# Mutating an antibody against a bacterial enzyme IIB component

The target is the lichenan-specific enzyme IIB component of a bacterial phosphotransferase system: MKILLVCAGGMSTSLVMKKIRAAFGEDEADWSVNADSVENLEQIIDDYDVVLLGPQIGYKKNQLLEMAKEKNKPLDVINSMDYGMGNGINILKQIKKMINK

The starting antibody Fv has heavy (H:) and light (L:) chains, each numbered sequentially: VH: QVHLVQSGAEVKKPGASVKVSCKASGYILIFSPYHWVRQAPGQRLEWMGWINNFDGYARYSQKFQDRVTITRDTSASTAYMELSSLRSEDTAVYYCALLQFDYSQIIGIIWGQGTMVTVSS VL: DIVMTQSPDSLAVSLGERATINCKSSQNKKKSKLLSKDLAWYQQKPGQPPKLLFYWVSTRASGVPDRFSGSGSGTDFTLTISSLQAEDVAVYYCHQDYLGLHTFGGGTKVEIK

Structure prediction before any mutation:
């Protein structure tokens, strides 16, 4: 699984990525998490399996979900409490729920 | 309810700096960004930049990025905009605005009352 | 880089008649048309801060009367007042948030003829 975090920028994104990676176990051994800005999303979305928006741009969900649905990519906003606390375990649980096939 | 109260009018000389404050009263969501927008007399609105309230990351319009600094103090519920190297064309009303949203739903935009900054020699 | 062009610069309309305001974005080419839909309309009365009317082209903000409508696609957008009222005298601005960069149009002043 290739996970994309989309934010407006800032150091909080780097921390959250580290917390998600730290929550990886054997089942996620070949998983990856990358971050990028919203301006690159359309160009790179096909390289990823699941997209998460930072809470700071949560108000853009409906617009971006339209494009993600056209490309069959799950997209949602990271739970704001888990993002603020850096709870990588809960964020990973959210990701797994989004991709539950 | 949320209200934004800005600091009072200022008169400055060319080459000086001005720092405008914007204090929020009431409940704000920690991810709601503050925006700064100015309007010269008889002219259009100009966006200057915004700040991410959560981590303090700021983004600026290309026009202002060399002269503007936007900051916030979360404990005081206050955002600041500082414009340096003032010129006469910087004479304007400076507004702060707070985009309030919950999850993915826009609740509204709260505007401060505006701060008149006059630059004259 | 993005320029928002409004037309007309001013508009005089009789009470109860239709007012139409146009906004055109200079943004095009390789950029996403879906992301360019982050287009808003604001009303500003003298001595007051702007008031949000629409966001995402056609989504009505709270408290905005039904006589207002927003439409458009691509680079061309329209704000319509179906039956002008006295309280609608104001300057109207379009605004685009394109990839975190915000730009306002030049404004359209609406007056009663």
């Amino acid at each position: 699984m290739k996970i994309l975090l989309v934010c407006a920028g800032g150091m909080s994104t780097s921390l959250v990525m580290k917390k998600i990676r730290a929550a990886f176990g054997e089942d996620e051994a070949d998983w990856s998490v990358n971050a990028d800005s919203v301006e690159n999303l359309e160009q790179i979305i096909d390289d990823y399996d699941v997209v998460l928006l930072g809470p700071q741009i949560g108000y853009k969900k409906n617009q971006l979900l339209e494009m993600a649905k056209e490309k069959n990519k799950p997209l949602d906003v990271i739970n704001s409490m888990d993002y603020g606390m850096g709870n990588g375990i809960n964020i990973l649980k959210q990701i797994k729920k989004m991709i539950n096939k | 309810q949320v209200h934004l109260v800005q600091s009072g009018a200022e008169v400055k000389k060319p080459g000086a700096s001005v720092k405008v404050s914007c204090k929020a009263s009431g409940y704000i969501l920690i991810f709601s960004p503050y925006h700064w927008v100015r309007q010269a007399p008889g002219q259009r609105l100009e966006w200057m930049g915004w700040i991410n309230n959560f981590d303090g990351y700021a983004r600026y319009s290309q026009k202002f990025q060399d002269r503007v600094t936007i900051t916030r103090d979360t404990s005081a519920s206050t955002a600041y905009m500082e414009l340096s190297s003032l010129r006469s064309e910087d004479t304007a009303v400076y507004y702060c605005a707070l985009l309030q949203f919950d999850y993915s739903q826009i609740i509204g935009i709260i505007w401060g009352q505006g701060t008149m900054v006059t630059v004259s020699s | 880089d993005i320029v928002m062009t409004q037309s007309p610069d001013s508009l005089a309309v009789s009470l109860g008649e239709r007012a139409t305001i146009n906004c055109k974005s200079s943004q095009n080419k390789k950029k996403s048309k879906l992301l360019s839909k982050d287009l808003a309309w604001y009303q500003q009365k003298p001595g007051q801060p702007p008031k949000l009317l629409f966001y995402w082209v056609s989504t009505r903000a709270s408290g905005v009367p039904d006589r207002f409508s927003g439409s458009g696609s691509g680079t061309d957008f329209t704000l319509t007042i179906s039956s002008l009222q006295a309280e609608d005298v104001a300057v109207y601005y379009c605004h685009q948030d394109y990839l975190g960069l915000h730009t306002f149009g030049g404004g359209t002043k609406v007056e009663i003829k």

All structures and binding effects here are computer predictions, not laboratory measurements.

## Step 1: H:Phe101 to Ile, L:Lys31 to His

H:Phe101, in CDR-H3, rests against the target's Pro55, Gln56, Gly58 and Tyr59 (target residues carry no prefix). L:Lys31, in CDR-L1, grazes Glu42. Are these mutations predicted to improve on the start?

No, they are a large setback. The model cannot place the antibody reliably. Branched isoleucine may be a poor substitute for a flat ring, though neither mutation is tested alone.

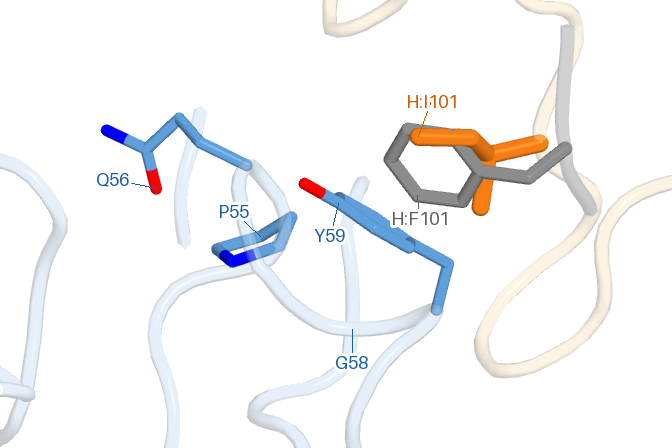
H:Phe101 to Ile, with the old side chain gray, the new one orange, and target residues Pro55, Gln56, Gly58 and Tyr59 blue. These views use one predicted model apiece and draw its polar contacts as dashes; the discussion ignores those that don't recur across predictions.

## Step 2: H:Phe31 to Leu, H:Tyr103 to Arg

H:Phe31, in CDR-H1, covers Pro55, Gln56, Ser80 and Tyr83. H:Tyr103, in CDR-H3, hydrogen-bonds to Lys61 and Asp76 and touches Val77. Do these mutations make the antibody stickier?

No, it is predicted to be far less sticky, with no dependable binding position. Leucine may cover too little surface, or Lys61 may repel arginine.

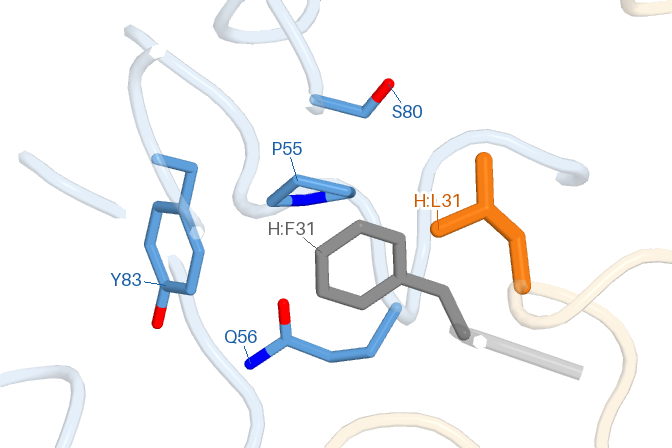
H:Phe31 to Leu beside Pro55, Gln56, Ser80 and Tyr83.

## Step 3: H:Leu99 to Ile, H:Phe101 to Glu

Both CDR-H3 residues lean on Tyr59, and H:Phe101 also meets Pro55, Gln56 and Gly58. Does replacing them reduce affinity?

Yes, predicted affinity falls sharply, and the complex becomes uncertain. Burying a charge is costly, which makes glutamate a plausible cause, although isoleucine could also fit poorly.

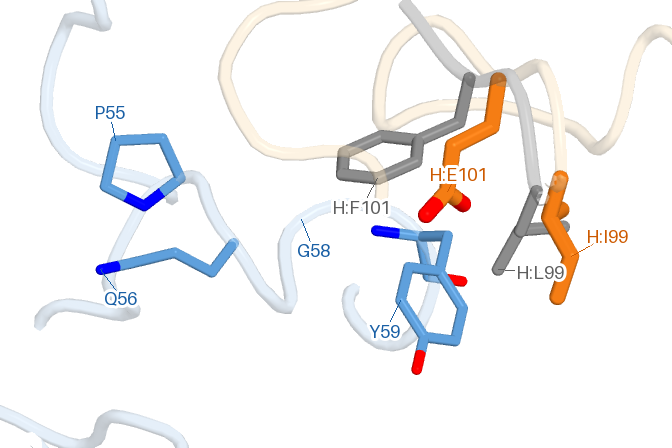
H:Leu99 to Ile and H:Phe101 to Glu, overlaid on the earlier pose near Pro55, Gln56, Gly58 and Tyr59.

## Step 4: H:Tyr103 to Glu, L:Leu35 to Ile

H:Tyr103 engages Lys61, Asp76 and Val77, while the backbone of L:Leu35, in CDR-L1, hydrogen-bonds to Gln63. What is the verdict on this pair?

It is detrimental to predicted binding, and no trustworthy contacts emerge. Asp76 might repel glutamate, or isoleucine might strain the light-chain loop.

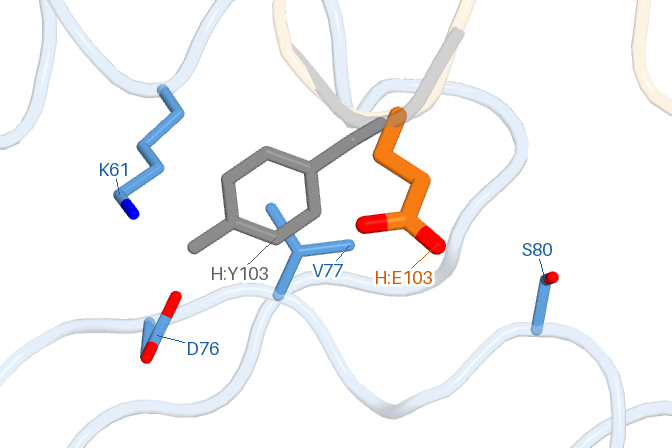
H:Tyr103 to Glu beside Lys61, Asp76, Val77 and Ser80.

## Step 5: L:Leu34 to Arg, L:Leu35 to Tyr

Both CDR-L1 leucines hydrogen-bond to Gln63 through their backbones, and L:Leu34 touches Met67. What is the net effect of replacing them?

Essentially none is predicted, so the start remains the best design so far. Arginine forms a salt bridge with Glu42, tyrosine brushes Val38 and Gln63, and L:Asp38 gains a hydrogen bond to Gln63. The gains seem to balance the losses.

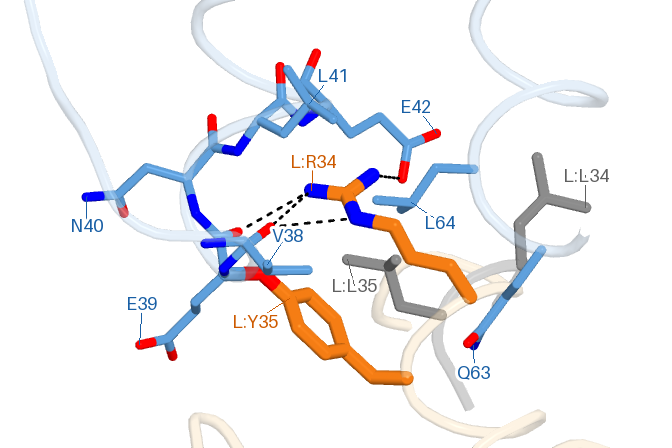
L:Leu34 to Arg and L:Leu35 to Tyr near Val38, Glu42 and Gln63.

## Step 6: H:Tyr103 to Gly, L:Gly100 to Leu

H:Tyr103 reaches Lys61, Asp76 and Val77, whereas L:Gly100, in CDR-L3, has no lasting contact. Is this variant predicted to be an improvement?

Yes, a large one, and both mutations carry forward. Glycine only skims Gly58 and Tyr59, but leucine settles among Ala8, Val38, Ile57 and Lys60, and neighboring L:Leu99 now touches Val38. Covering this largely hydrophobic patch probably helps, and glycine may let CDR-H3 relax, but their shares cannot be separated.

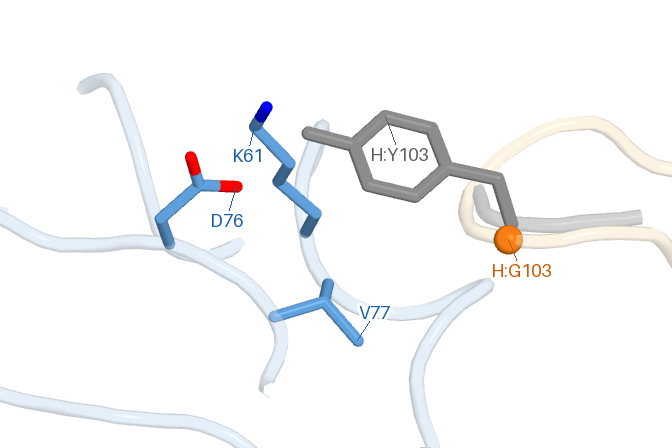
H:Tyr103 to Gly beside Lys61, Asp76 and Val77.

## Step 7: H:Phe101 to His, H:Ser104 to Pro

In CDR-H3, H:Phe101 now lies against Pro55, Gln56 and Tyr59, and H:Ser104 against Lys61. Do these mutations make the antibody stickier?

Yes, it is predicted to be stickier and becomes the best design so far. Histidine keeps only the Tyr59 contact, while proline reaches both Lys61 and Val77. Backbone hydrogen bonds appear from H:Gly103 to Tyr59 and from L:Asp97 to Lys60. Rigid proline and the smaller ring may together seat the loop more closely.

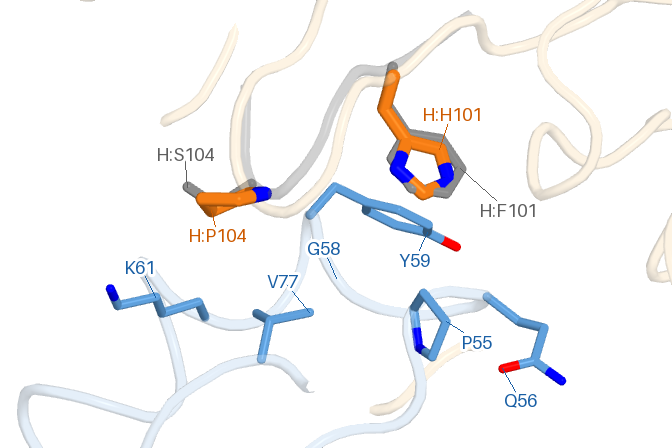
H:Phe101 to His and H:Ser104 to Pro near Pro55, Gln56, Tyr59, Lys61 and Val77.

## Step 8: H:Phe54 to Ile, L:Asp38 to Tyr

H:Phe54, in CDR-H2, sits against Ser12, Tyr83 and Gly84. L:Asp38, in CDR-L1, forms a salt bridge with Lys60. Does replacing them reduce affinity?

Yes, computed affinity drops steeply, and the antibody's placement is unclear. Removing the ring, the charge or both could be responsible.

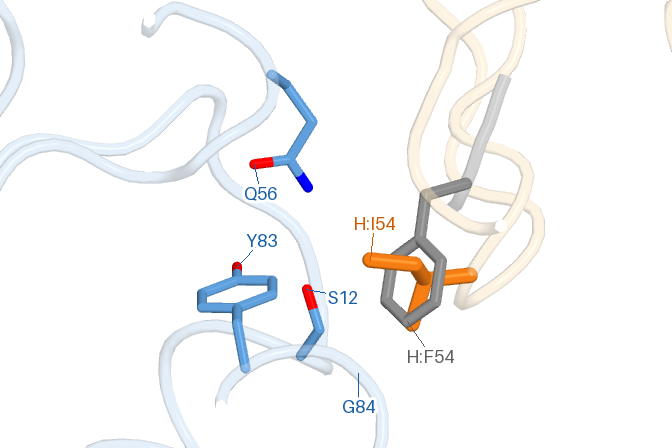
H:Phe54 to Ile beside Ser12, Gln56, Tyr83 and Gly84.

## Step 9: H:Pro33 to Tyr, H:Gly108 to Glu

H:Pro33, in CDR-H1, just reaches Tyr59, and H:Gly108, in CDR-H3, makes no consistent contact. What is the verdict here?

The prediction is strongly detrimental. Tyrosine touches Gln56 and hydrogen-bonds to its backbone, glutamate finds no partner, and H:Pro104 loses Val77. Proline and glycine often set loop shape, so replacing them may cost more than a new bond repays.

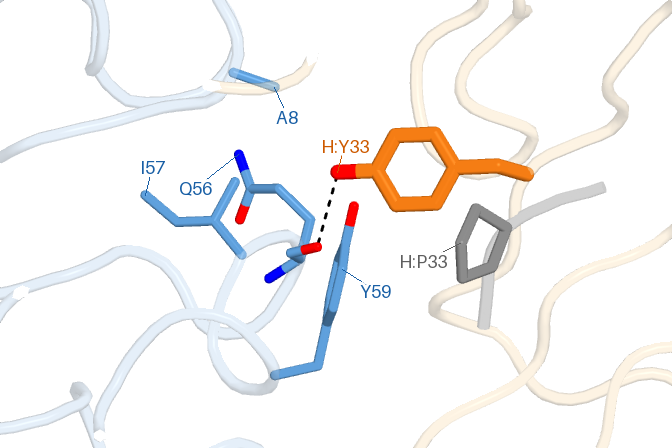
H:Pro33 to Tyr beside Ala8, Gln56, Ile57 and Tyr59.

## Step 10: H:Pro33 to Tyr, H:Leu99 to Phe

H:Pro33 grazes Tyr59, while H:Leu99 presses against it. What is the net effect of enlarging both?

A net loss in binding is predicted. Tyrosine again bonds to Gln56, phenylalanine keeps Tyr59, and L:Asp97 gains a hydrogen bond to Tyr59. However, H:Asn52 loses Gln56, H:Pro104 loses Val77, and L:Ser32 loses its hydrogen bond to Glu42. The added bulk may shift the whole interface.

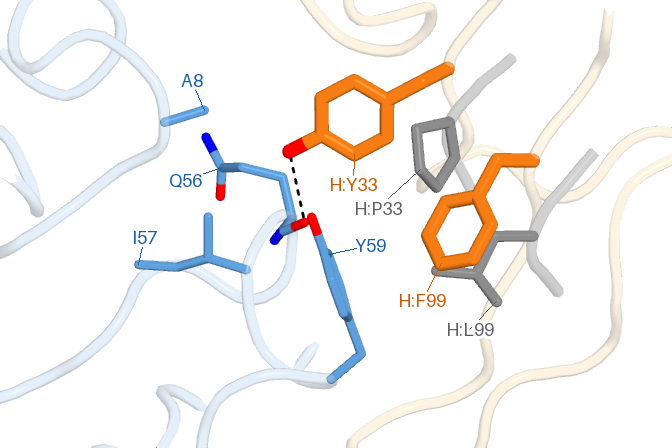
H:Pro33 to Tyr and H:Leu99 to Phe near Ala8, Gln56, Ile57 and Tyr59.

## Step 11: H:His101 to Tyr, L:Asp97 to Glu

H:His101 touches Tyr59. L:Asp97, in CDR-L3, holds Lys60 by a salt bridge and a backbone hydrogen bond. Are longer side chains expected to be an improvement?

No, they are a long step backward. Tyrosine meets Gly58 and Tyr59 and hydrogen-bonds to the backbones of Pro55 and Gln56. Glutamate keeps the salt bridge and bonds to Tyr59, but gives up the backbone bond. H:Pro104 also loses Val77, L:Leu99 loses Val38, and L:Leu100 loses Ile57, suggesting that the new bonds come at the expense of hydrophobic fit.

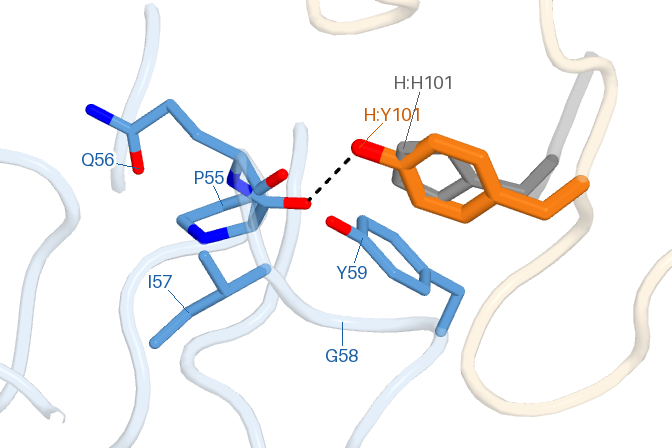
H:His101 to Tyr along the target stretch from Pro55 to Tyr59.

## Step 12: H:Pro33 to Ser, L:Leu99 to Glu

H:Pro33 skims Tyr59, and L:Leu99, in CDR-L3, rests on Val38 and Glu39. Do polar replacements make the antibody stickier?

No, it is modelled as much less sticky. Serine makes no stable contact, and glutamate lies against Glu39, where like charges probably repel. H:Pro104 also leaves Val77, and L:Asp97 keeps only its salt bridge to Lys60.

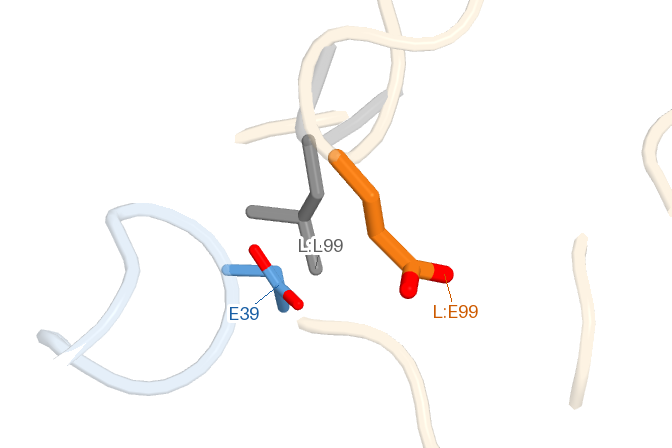
L:Leu99 to Glu beside Glu39, with the earlier antibody overlaid on the new pose.

## Step 13: H:Asp55 to Leu, H:His101 to Ile

H:Asp55, in CDR-H2, hydrogen-bonds to Ser12, and H:His101 meets Tyr59. Do hydrophobic replacements reduce affinity?

Yes, predicted affinity falls greatly, with no reliable complex to inspect. Leucine's side chain cannot hydrogen-bond, and isoleucine again removes the ring beside Tyr59. Either could matter.

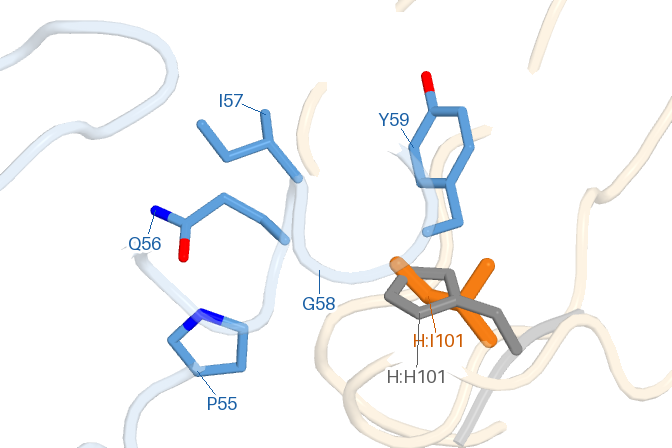
H:His101 to Ile along the target stretch from Pro55 to Tyr59.

## Step 14: H:Tyr57 to Ser, L:Trp56 to Thr

H:Tyr57, in CDR-H2, lies across Ala8, Gly9 and Gly10, and L:Trp56, in CDR-L2, touches Asn62. What is the verdict on shrinking them?

It is highly detrimental to computed binding. Serine hardly reaches the glycines, threonine has no lasting contact, and H:Pro104 loses Val77. The small side chains probably leave too much surface uncovered.

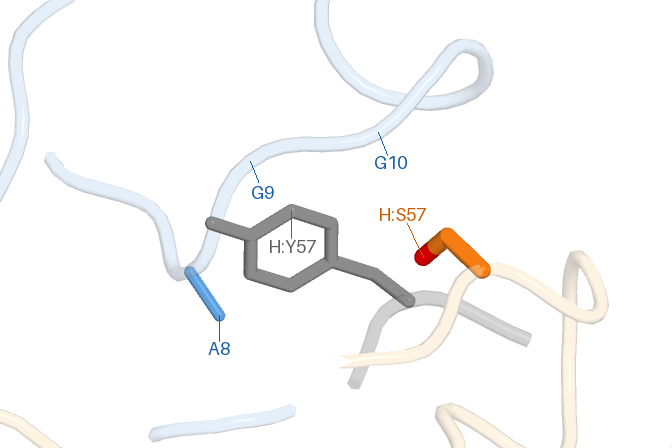
H:Tyr57 to Ser beside Ala8, Gly9 and Gly10.

## Step 15: L:Leu35 to Tyr, L:Leu100 to Tyr

L:Leu35 no longer has a regular partner, while L:Leu100 nestles among Ala8, Val38, Ile57 and Lys60. What is the net effect of tyrosine at both positions?

A large net loss is predicted. L:Tyr35 stays unengaged, L:Tyr100 trades Ala8 and Ile57 for Glu39, and L:Asp97 loses its backbone bond and close fit to Lys60. Since L:Tyr35 is tolerated in step 5, albeit in another setting, an oversized L:Tyr100 is the likelier cause.

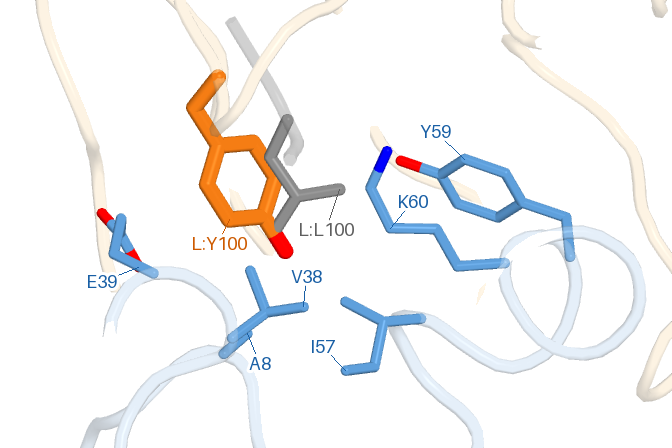
L:Leu100 to Tyr near Ala8, Val38, Glu39, Ile57 and Lys60.

## The resulting design

The best design comes from step 7 and is predicted to bind far better than the start. It carries H:Phe101 to His, H:Tyr103 to Gly, H:Ser104 to Pro and L:Gly100 to Leu.

Its sequence is: VH: QVHLVQSGAEVKKPGASVKVSCKASGYILIFSPYHWVRQAPGQRLEWMGWINNFDGYARYSQKFQDRVTITRDTSASTAYMELSSLRSEDTAVYYCALLQHDGPQIIGIIWGQGTMVTVSS VL: DIVMTQSPDSLAVSLGERATINCKSSQNKKKSKLLSKDLAWYQQKPGQPPKLLFYWVSTRASGVPDRFSGSGSGTDFTLTISSLQAEDVAVYYCHQDYLLLHTFGGGTKVEIK

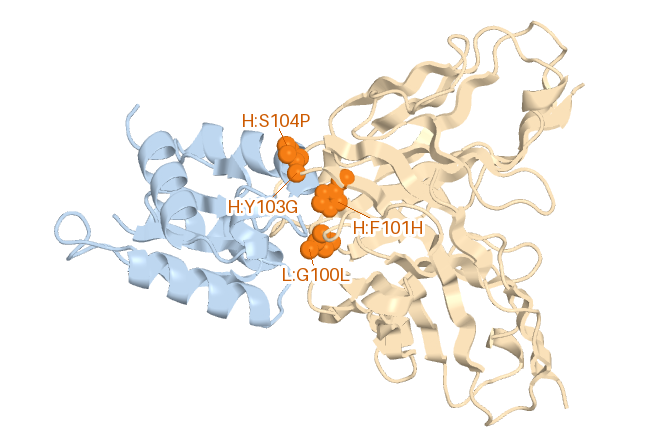
The final complex, with the target pale blue, the antibody pale orange and the mutated side chains as orange spheres.

## What this target wants

Because the mutations come in pairs, preferences at single positions are inferences. The predictions favor leucines at L:99 and L:100 over the patch around Val38 and Ile57. Around Tyr59, they favor aliphatic H:Leu99 and H:Ile106, a compact ring at H:101 and a backbone bond from H:Gly103, with H:Pro104 reaching Lys61 and Val77.

They also favor keeping aromatic rings: H:Phe31 and H:Phe54 by Tyr83, H:Trp50 and H:Tyr57 by Ala8, and L:Trp56 by Asn62. Polar pairs complete the interface, with L:Asp38 and L:Asp97 on Lys60, H:Arg59 on Glu39, H:Asp55 on Ser12 and L:Ser32 on Glu42.

The predictions disfavor acidic side chains facing Glu39 or Asp76, losing the ring at H:101, and replacing H:Pro33. They also weigh against extra bulk that adds hydrogen bonds while breaking existing hydrophobic contacts.